Side-chain swaps in a minibinder against an ArsR-type protein

The target was an ArsR-type helix-turn-helix domain protein from Syntrophobacteraceae. Its site combined an N-terminal loop, the helix and turn that follow, and helices near the C-terminus. The minibinder, 91 residues long, faced it mainly with its first two helices.

Target sequence: MSENSLTVLETEQLQRAADILKTVAHPTRLQIIDLLEQGERTVSELCQSLGTQQPYTSQQLNLMKSKGILSSRREGNQVYYAIANYSVVKVIRCVRQQVGGAEKGAEECVKEFNSKPSS

Starting binder: NDLSPEERERFELFQVILKFFLAFMEMLVRRRLASRPPRTPEEREEVKRELRRLVEKNFAWVTDELMEEEKAIVRRRFDRQLERLEALVDQ

The two are predicted to dock like this:
């Protein structure tokens, strides 16, 4: 690094935070996360709860899986989705606990962006 | 202006979370500046160039699915953020 560049680690931390922000920028993806907080769900169960079509729902699930936010497992003929990156859940909870526009929890919510995925 | 209720709700939530994202970016920049403070005017200008690249990269990352009207609102927030970050370099 011959020029004063920000580190790769800082860029990766911002990338993860940006993925969280983009995930919640989509109401269907947010609703999927809310349902999956309660436990694993199949695509069919999610479609029923959301009133959405299966190809569309599968597209949203695959996007979140590709970003490491969700995971899936196969059991017989069914695919079950679950939350893999709980930092997303923590940020959403932190933001929802704040009064709209409130500054009190800014430092607390910022810490959740810095959290590593559990494994 | 003909946004659905769902699109309005999404963007309102996005803006709240964006506030915390920008605070997180500032925290990381402050950490970088504390660990390797620029010592010369030339080093300060190089850090500012890197900050501009970082801010524009993150703007592109977070806005790629937004409508043009939404991007304009977010653009203004990122511009203000860059000004704040550049001021930190000059401290």
């Amino acid at each position: 690094m011959s020029e004063n560049s920000l580190t790769v680690l800082e860029t990766e931390q911002l990338q993860r935070a940006a993925d969280i922000l983009k995930t919640v920028a989509h109401p269907t993806r947010l609703q999927i996360i809310d349902l999956l907080e309660q436990g694993e769900r199949t695509v069919s169960e999610l479609c029923q709860s959301l009133g959405t079509q299966q190809p569309y729902t599968s597209q949203q699930l695959n996007l979140m899986k590709s970003k490491g936010i969700l995971s899936s497992r196969r059991e017989g003929n069914q695919v079950y989705y679950a939350i893999a990156n709980y930092s997303v859940v923590k940020v959403i909870r932190c933001v929802r606990q704040q009064v709209g526009g409130a500054e009190k929890g800014a430092e607390e919510c910022v810490k959740e962006f810095n959290s590593k995925p559990s494994s | 202006n003909d946004l659905s209720p769902e699109e309005r709700e999404r963007f309102e939530l996005f803006q709240v979370i964006l506030k915390f994202f920008l605070a997180f970016m500032e925290m990381l920049v402050r950490r970088r500046l504390a660990s390797r403070p620029p010592r010369t005017p030339e080093e300060r200008e190089e850090v500012k160039r890197e900050l501009r690249r970082l801010v524009e990269k993150n703007f592109a990352w977070v806005t790629d699915e937004l409508m043009e009207e939404e991007k304009a609102i977010v653009r203004r927030r990122f511009d203000r953020q860059l000004e704040r970050l550049e001021a930190l370099v000059d401290q």

All structures and binding effects described here were computed, and none was measured. Each mutant carried three binder swaps and was compared with the working design, the best so far, so an outcome belongs to the swaps together.

The first mutant, Ser4→Thr, Leu13→Ile and Glu50→Lys, was predicted to be tolerated. Ile13 kept the target's Leu30 and exchanged Val95 for Ala25 and Pro27, trading one nonpolar surface for another. Lys50 only grazed the target's N-terminal loop, and position 4 had no steady contact. The start remained the working design.

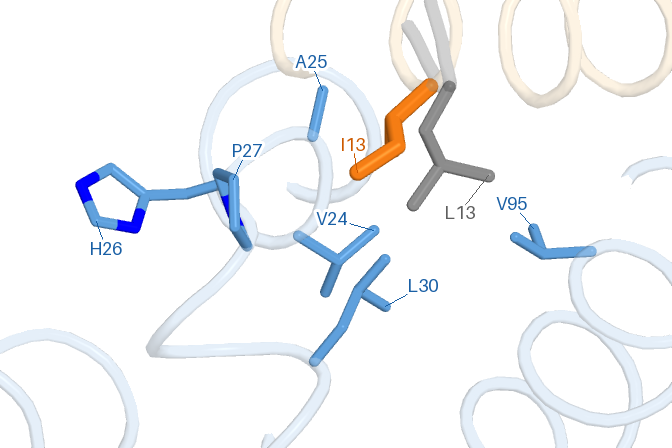
Leu13→Ile near the target's Ala25, Pro27, Leu30 and Val95, with the old side chain gray, the new orange and target residues blue. Only one of the repeated predictions is pictured each time, with dashes for its possible hydrogen bonds; the text goes by what most predictions agree on, which may be fewer bonds.

Phe14→Met, Leu18→Lys and Arg36→Gln were predicted to be severely damaging, leaving no reliable model of the complex. Phe14 had rested on the target's Leu21 and Ala25, and Leu18 on Leu21. Removing a ring and bringing a charge to that hydrophobic patch were the likely costs.

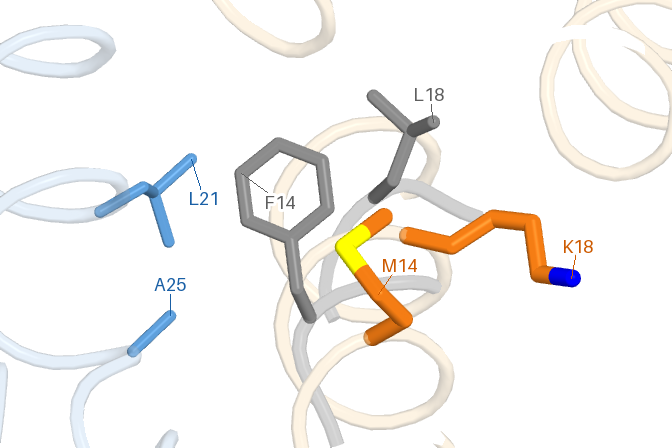
Phe14→Met and Leu18→Lys beside the target's Leu21 and Ala25.

Leu13→Ile, Lys19→Pro and Arg36→Glu were predicted to strengthen binding, and this mutant became the working design. Ile13 lay across the target's Ala25, His26, Pro27 and Leu30, while Pro19 and Glu36 made only glancing contacts. Elsewhere, the binder's Ala23 gained the target's Ala106, and Trp61 hydrogen-bonded to the target's Asp19. Ile13 had appeared before without benefit, so it could not take sole credit.

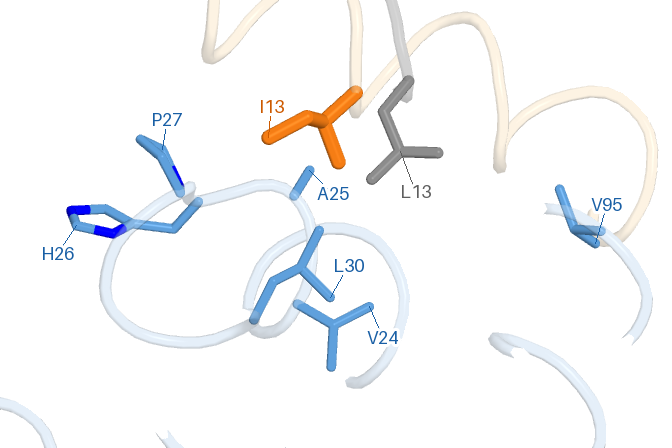
Leu13→Ile among the target's Ala25, His26, Pro27 and Leu30.

With Phe20→Pro, Phe21→Trp and Arg31→Tyr, binding was predicted to weaken sharply, and no dependable placement emerged. Phe20 had covered the target's Val91, Val95, Cys109, Val110 and Phe113, and Phe21 had fitted against Leu14, Ala17, Ala18 and Leu21. A second proline could have distorted the helix, and tryptophan may have been too bulky.

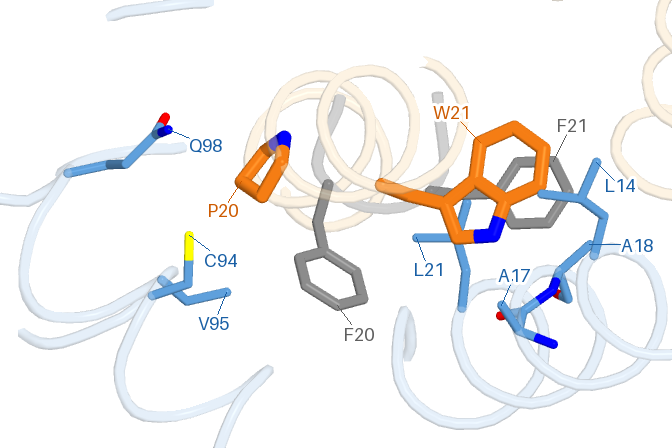
Phe20→Pro and Phe21→Trp with the target's Leu14, Ala17, Leu21 and Val95.

Met27→Gln, Arg31→Tyr and Asp64→Trp were predicted to be damaging. Gln27 kept the target's Val110 and hydrogen-bonded to Asn114, while Tyr31 found no steady partner. Trp64 could not replace the aspartate's salt bridge to the target's Lys22, and the binder's Arg84 lost its bridge to the target's Glu103. The lost charge pairs may have outweighed the new bonds.

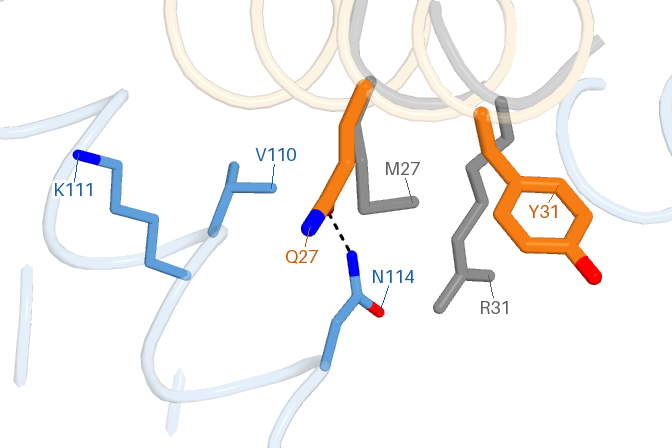
Met27→Gln and Arg31→Tyr near the target's Val110 and Asn114.

The prediction for Arg10→Glu, Ile17→Leu and Glu65→Asp was essentially no change, and they were not kept. The binder's Glu10 hydrogen-bonded to the target's His26, as arginine had. Leu17 added the target's Ala25 to Leu21 and Val24, and Asp65 merely brushed Lys22. The binder's Arg84 bridge vanished here too, suggesting it was dispensable.

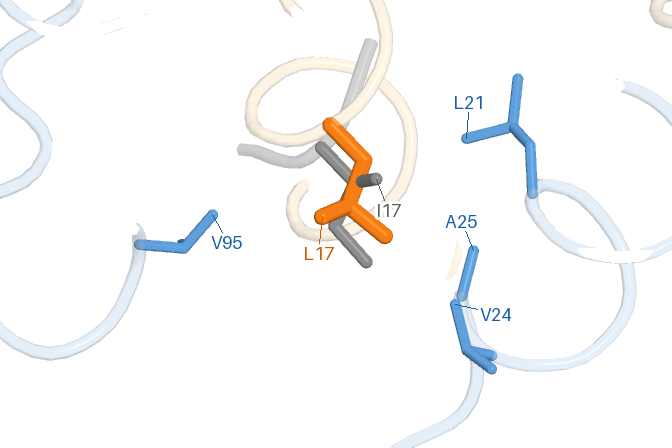
Ile17→Leu against the target's Leu21, Val24 and Ala25.

Arg31→Ala, Arg32→Lys and Leu54→Arg were predicted to weaken binding. Arg32 had hydrogen-bonded to the backbone of the target's Glu3, Asn4 and Ser5, but lysine retained only packing against Leu6. Arg54 gave up the target's Leu6 and Leu14 for a hydrogen bond to Thr11, plausibly a poor exchange. Position 31 had little contact to lose.

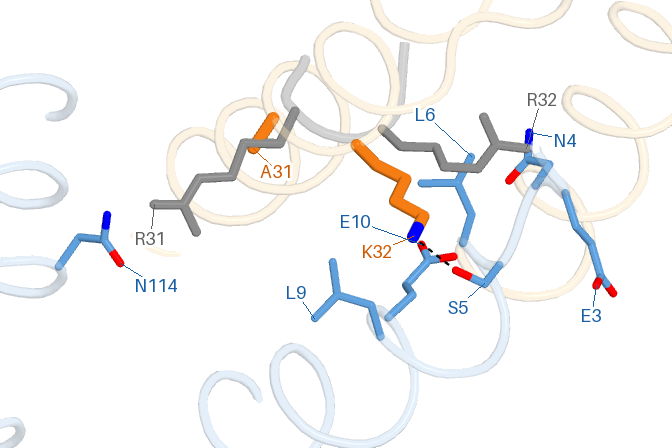
Arg32→Lys and Arg31→Ala with the target's Glu3 to Leu6 and Asn114.

A mutant with Glu9→Val, Phe20→Leu and Arg32→Ser was predicted to be damaging. Val9 still met the target's Pro27, but Leu20 left the phenylalanine's partners for Cys94 and Ala106. Ser32 scarcely reached the target's N-terminal loop. Either shortened side chain, at 20 or 32, could have been responsible.

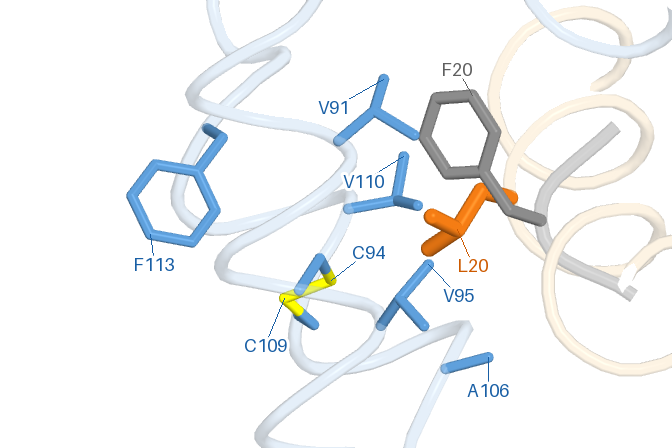
Phe20→Leu amid the target's Val91, Cys94, Ala106 and Phe113.

Phe14→Asp, Arg32→Ala and Val62→Ala were predicted to weaken binding greatly, with no trustworthy complex to inspect. Phe14 and Val62 had both covered the target's Leu21, a poor neighbor for a carboxylate. Alanine at 32 also lacked the arginine's reach to the target's loop.

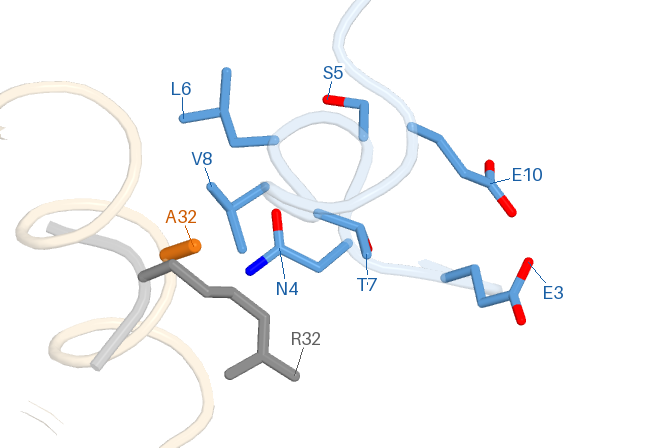
Arg32→Ala beside the target's Glu3, Asn4, Ser5 and Leu6.

Val16→Lys, Ile17→Leu and Trp61→Asn were predicted to be advantageous and were carried into the working design. Lys16 largely let go of the target's Val95, which Leu17 now reached along with Leu21, Val24 and Ala25. Asn61 shed the tryptophan's contacts with the target's Gln15, Ala18 and Asp19, but kept its backbone hydrogen bond to Lys22 and added another to that residue. Leu17 had earlier been in a neutral mutant, so the gain may have needed the combination.

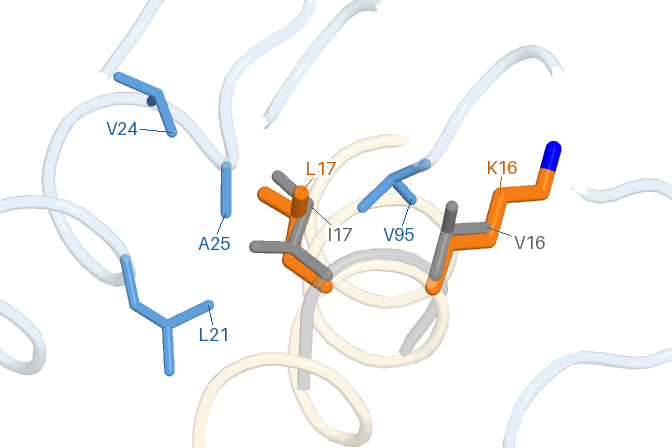
Ile17→Leu and Val16→Lys near the target's Leu21, Val24, Ala25 and Val95.

Glu9→Ala, Glu50→Lys and Asn58→Ser left predicted binding about level and were set aside. Ala9 still touched the target's Pro27, Lys50 settled against Leu6 and Thr7, and Ser58 skimmed Leu14 as asparagine had. A new salt bridge from the binder's Arg32 to the target's Glu10 brought no evident net gain.

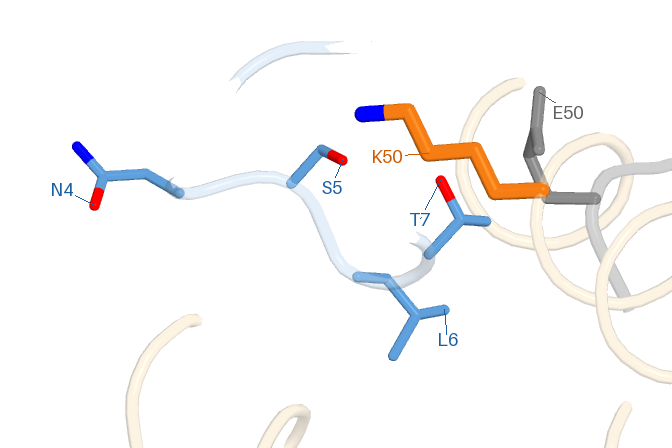
Glu50→Lys beside the target's Asn4, Ser5, Leu6 and Thr7.

Three charge reversals, Arg10→Glu, Glu50→Lys and Arg53→Glu, were predicted to be tolerated but were not adopted. Position 10 leaned on the target's His26 with either charge, position 50 hardly met the target, and 53 had no steady contact. Charge seemed to matter little at these edges.

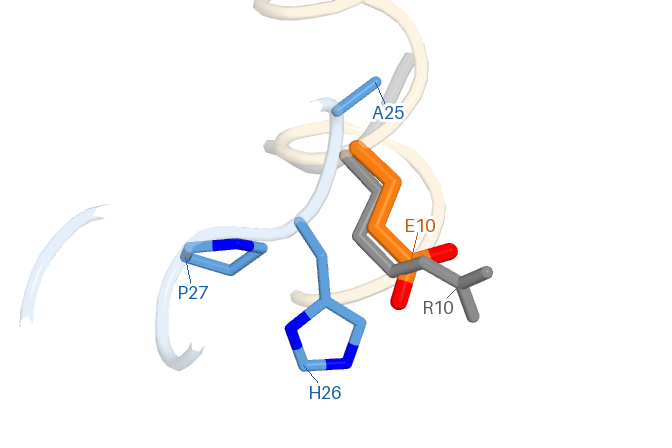
Arg10→Glu next to the target's His26 and Pro27.

Arg32→Tyr, Glu36→Lys and Asn61→Ser were predicted to make little difference, so the working design stood. Tyr32 lost the backbone hydrogen bonds yet lay against the target's Ser5 and Leu6, suggesting that a large ring could substitute for arginine. Ser61 kept the backbone bond to the target's Lys22, and Lys36 only brushed Asn4.

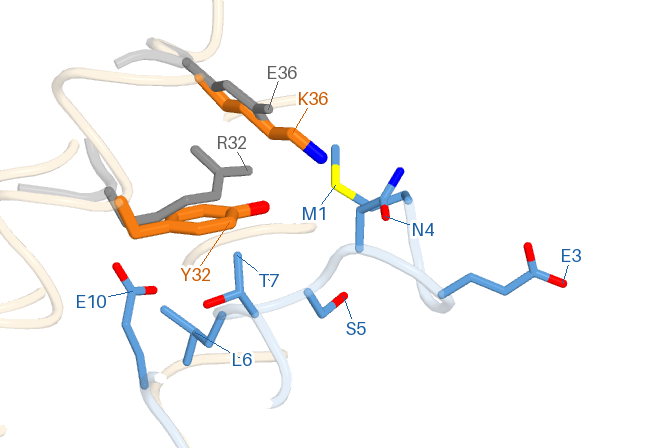
Arg32→Tyr and Glu36→Lys along the target's Glu3 to Leu6.

Glu9→Val, Phe20→Ile and Glu50→Gln were predicted to be tolerated, with no gain to keep. Ile20 held the target's Val91 and Cys109, exchanging Val110 and Phe113 for Val95 and Ala106. Unlike leucine, it stayed partly on the original patch, so a ring was apparently not essential. Val9 met the target's Pro27, and Gln50 its Leu6.

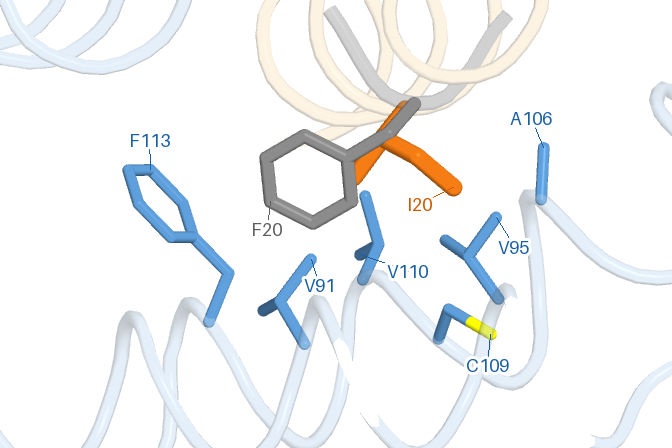
Phe20→Ile among the target's Val91, Val95, Ala106 and Cys109.

For Ala23→Glu, Phe24→Met and Glu36→Asp, predicted binding was about unchanged, and none was retained. Met24 preserved the ring's contacts with the target's Leu14, Ala17, Val110 and Phe113, losing Gln13. Glu23 added packing but sat near the target's like-charged Glu107, effects that may have cancelled. Asp36 had no steady partner.

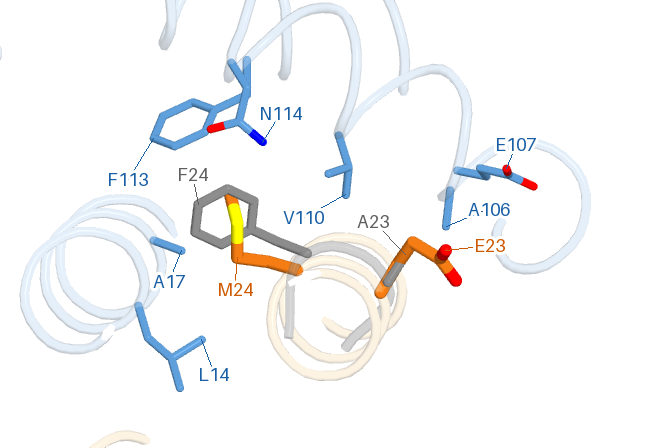
Phe24→Met and Ala23→Glu with the target's Leu14, Ala17, Glu107, Val110 and Phe113.

Ile13→Gly, Glu50→His and Leu54→Met were predicted to be strongly damaging. Met54 kept the target's Leu14, and His50 met Thr7. Gly13, however, lost the target's His26, Pro27 and Leu30 and only grazed Ala25. Having no side chain and a low helix propensity, it was the likeliest cause.

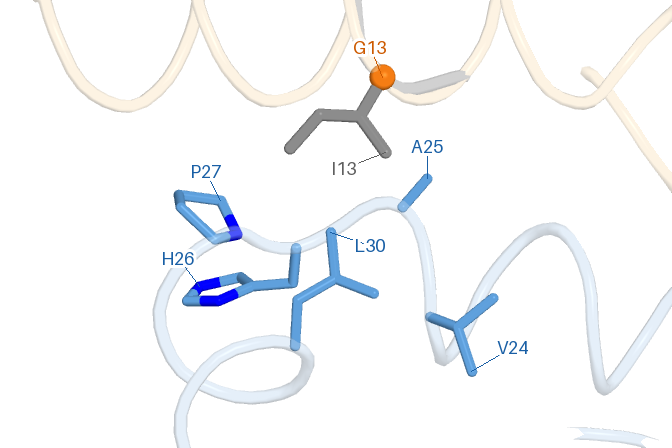
Ile13→Gly facing the target's Ala25, His26, Pro27 and Leu30.

Leu17→Gln, Leu28→Phe and Arg32→Leu were predicted to weaken binding severely. Gln17 placed a polar amide against the target's Leu21 and Val95 and lost Val24 and Ala25. Phe28 lost the leucine's hold on the target's Glu10, Gln13 and Leu14, and Leu32 came off the N-terminal loop. Any of these could have contributed.

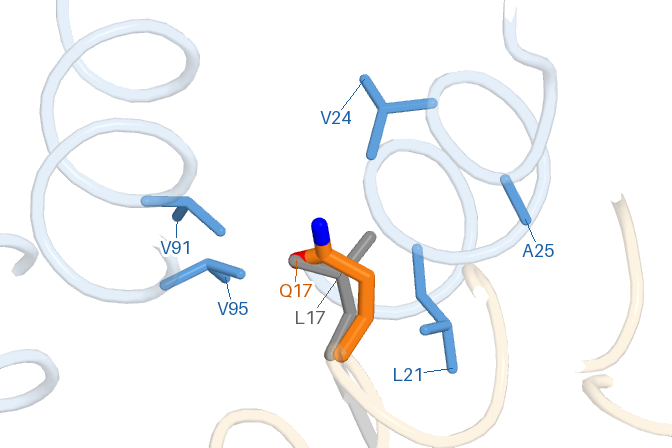
Leu17→Gln near the target's Leu21, Val24, Ala25 and Val95.

The best design overall carried Leu13→Ile, Val16→Lys, Ile17→Leu, Lys19→Pro, Arg36→Glu and Trp61→Asn. It was predicted to bind far more strongly than the start, with a confidently modelled interface.

Final binder: NDLSPEERERFEIFQKLLPFFLAFMEMLVRRRLASEPPRTPEEREEVKRELRRLVEKNFANVTDELMEEEKAIVRRRFDRQLERLEALVDQ

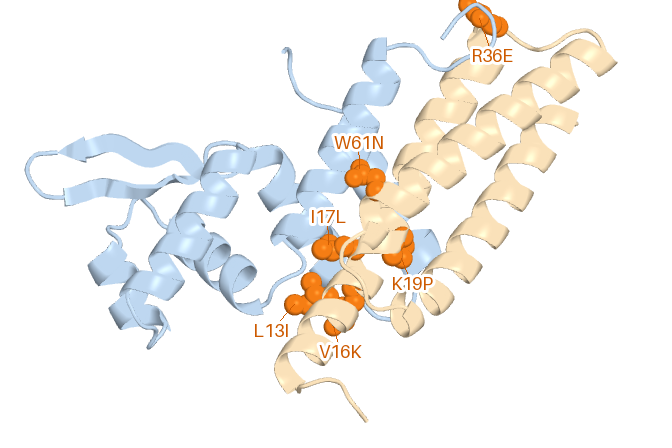
The final complex, with the target pale blue, the binder pale orange and side chains that differ from the start as orange spheres.

Against this target, the predictions favored a hydrophobic face on the binder's first helix. Ile13 covered the target's Ala25 to Leu30 region, while Phe14, Leu17 and Phe21 surrounded the target's Leu21. Phenylalanine or isoleucine at 20 met the C-terminal helices, and phenylalanine or methionine at 24 spanned the target's Leu14 and Phe113. The binder's Leu28, Leu54 and Val62 extended the nonpolar cover.

Around that core, the predictions favored arginine or tyrosine at binder position 32 for the N-terminal loop, and asparagine or serine at 61 with aspartate at 64 for the target's Lys22. Binder positions 9, 10, 36, 50 and 53 were permissive. Changes to avoid, each seen only alongside other swaps, included polar or charged residues at 14, 17, 18 or 54, glycine at 13, proline or leucine at 20, larger side chains at 21 or 28, smaller ones at 32, and loss of the charge at 64.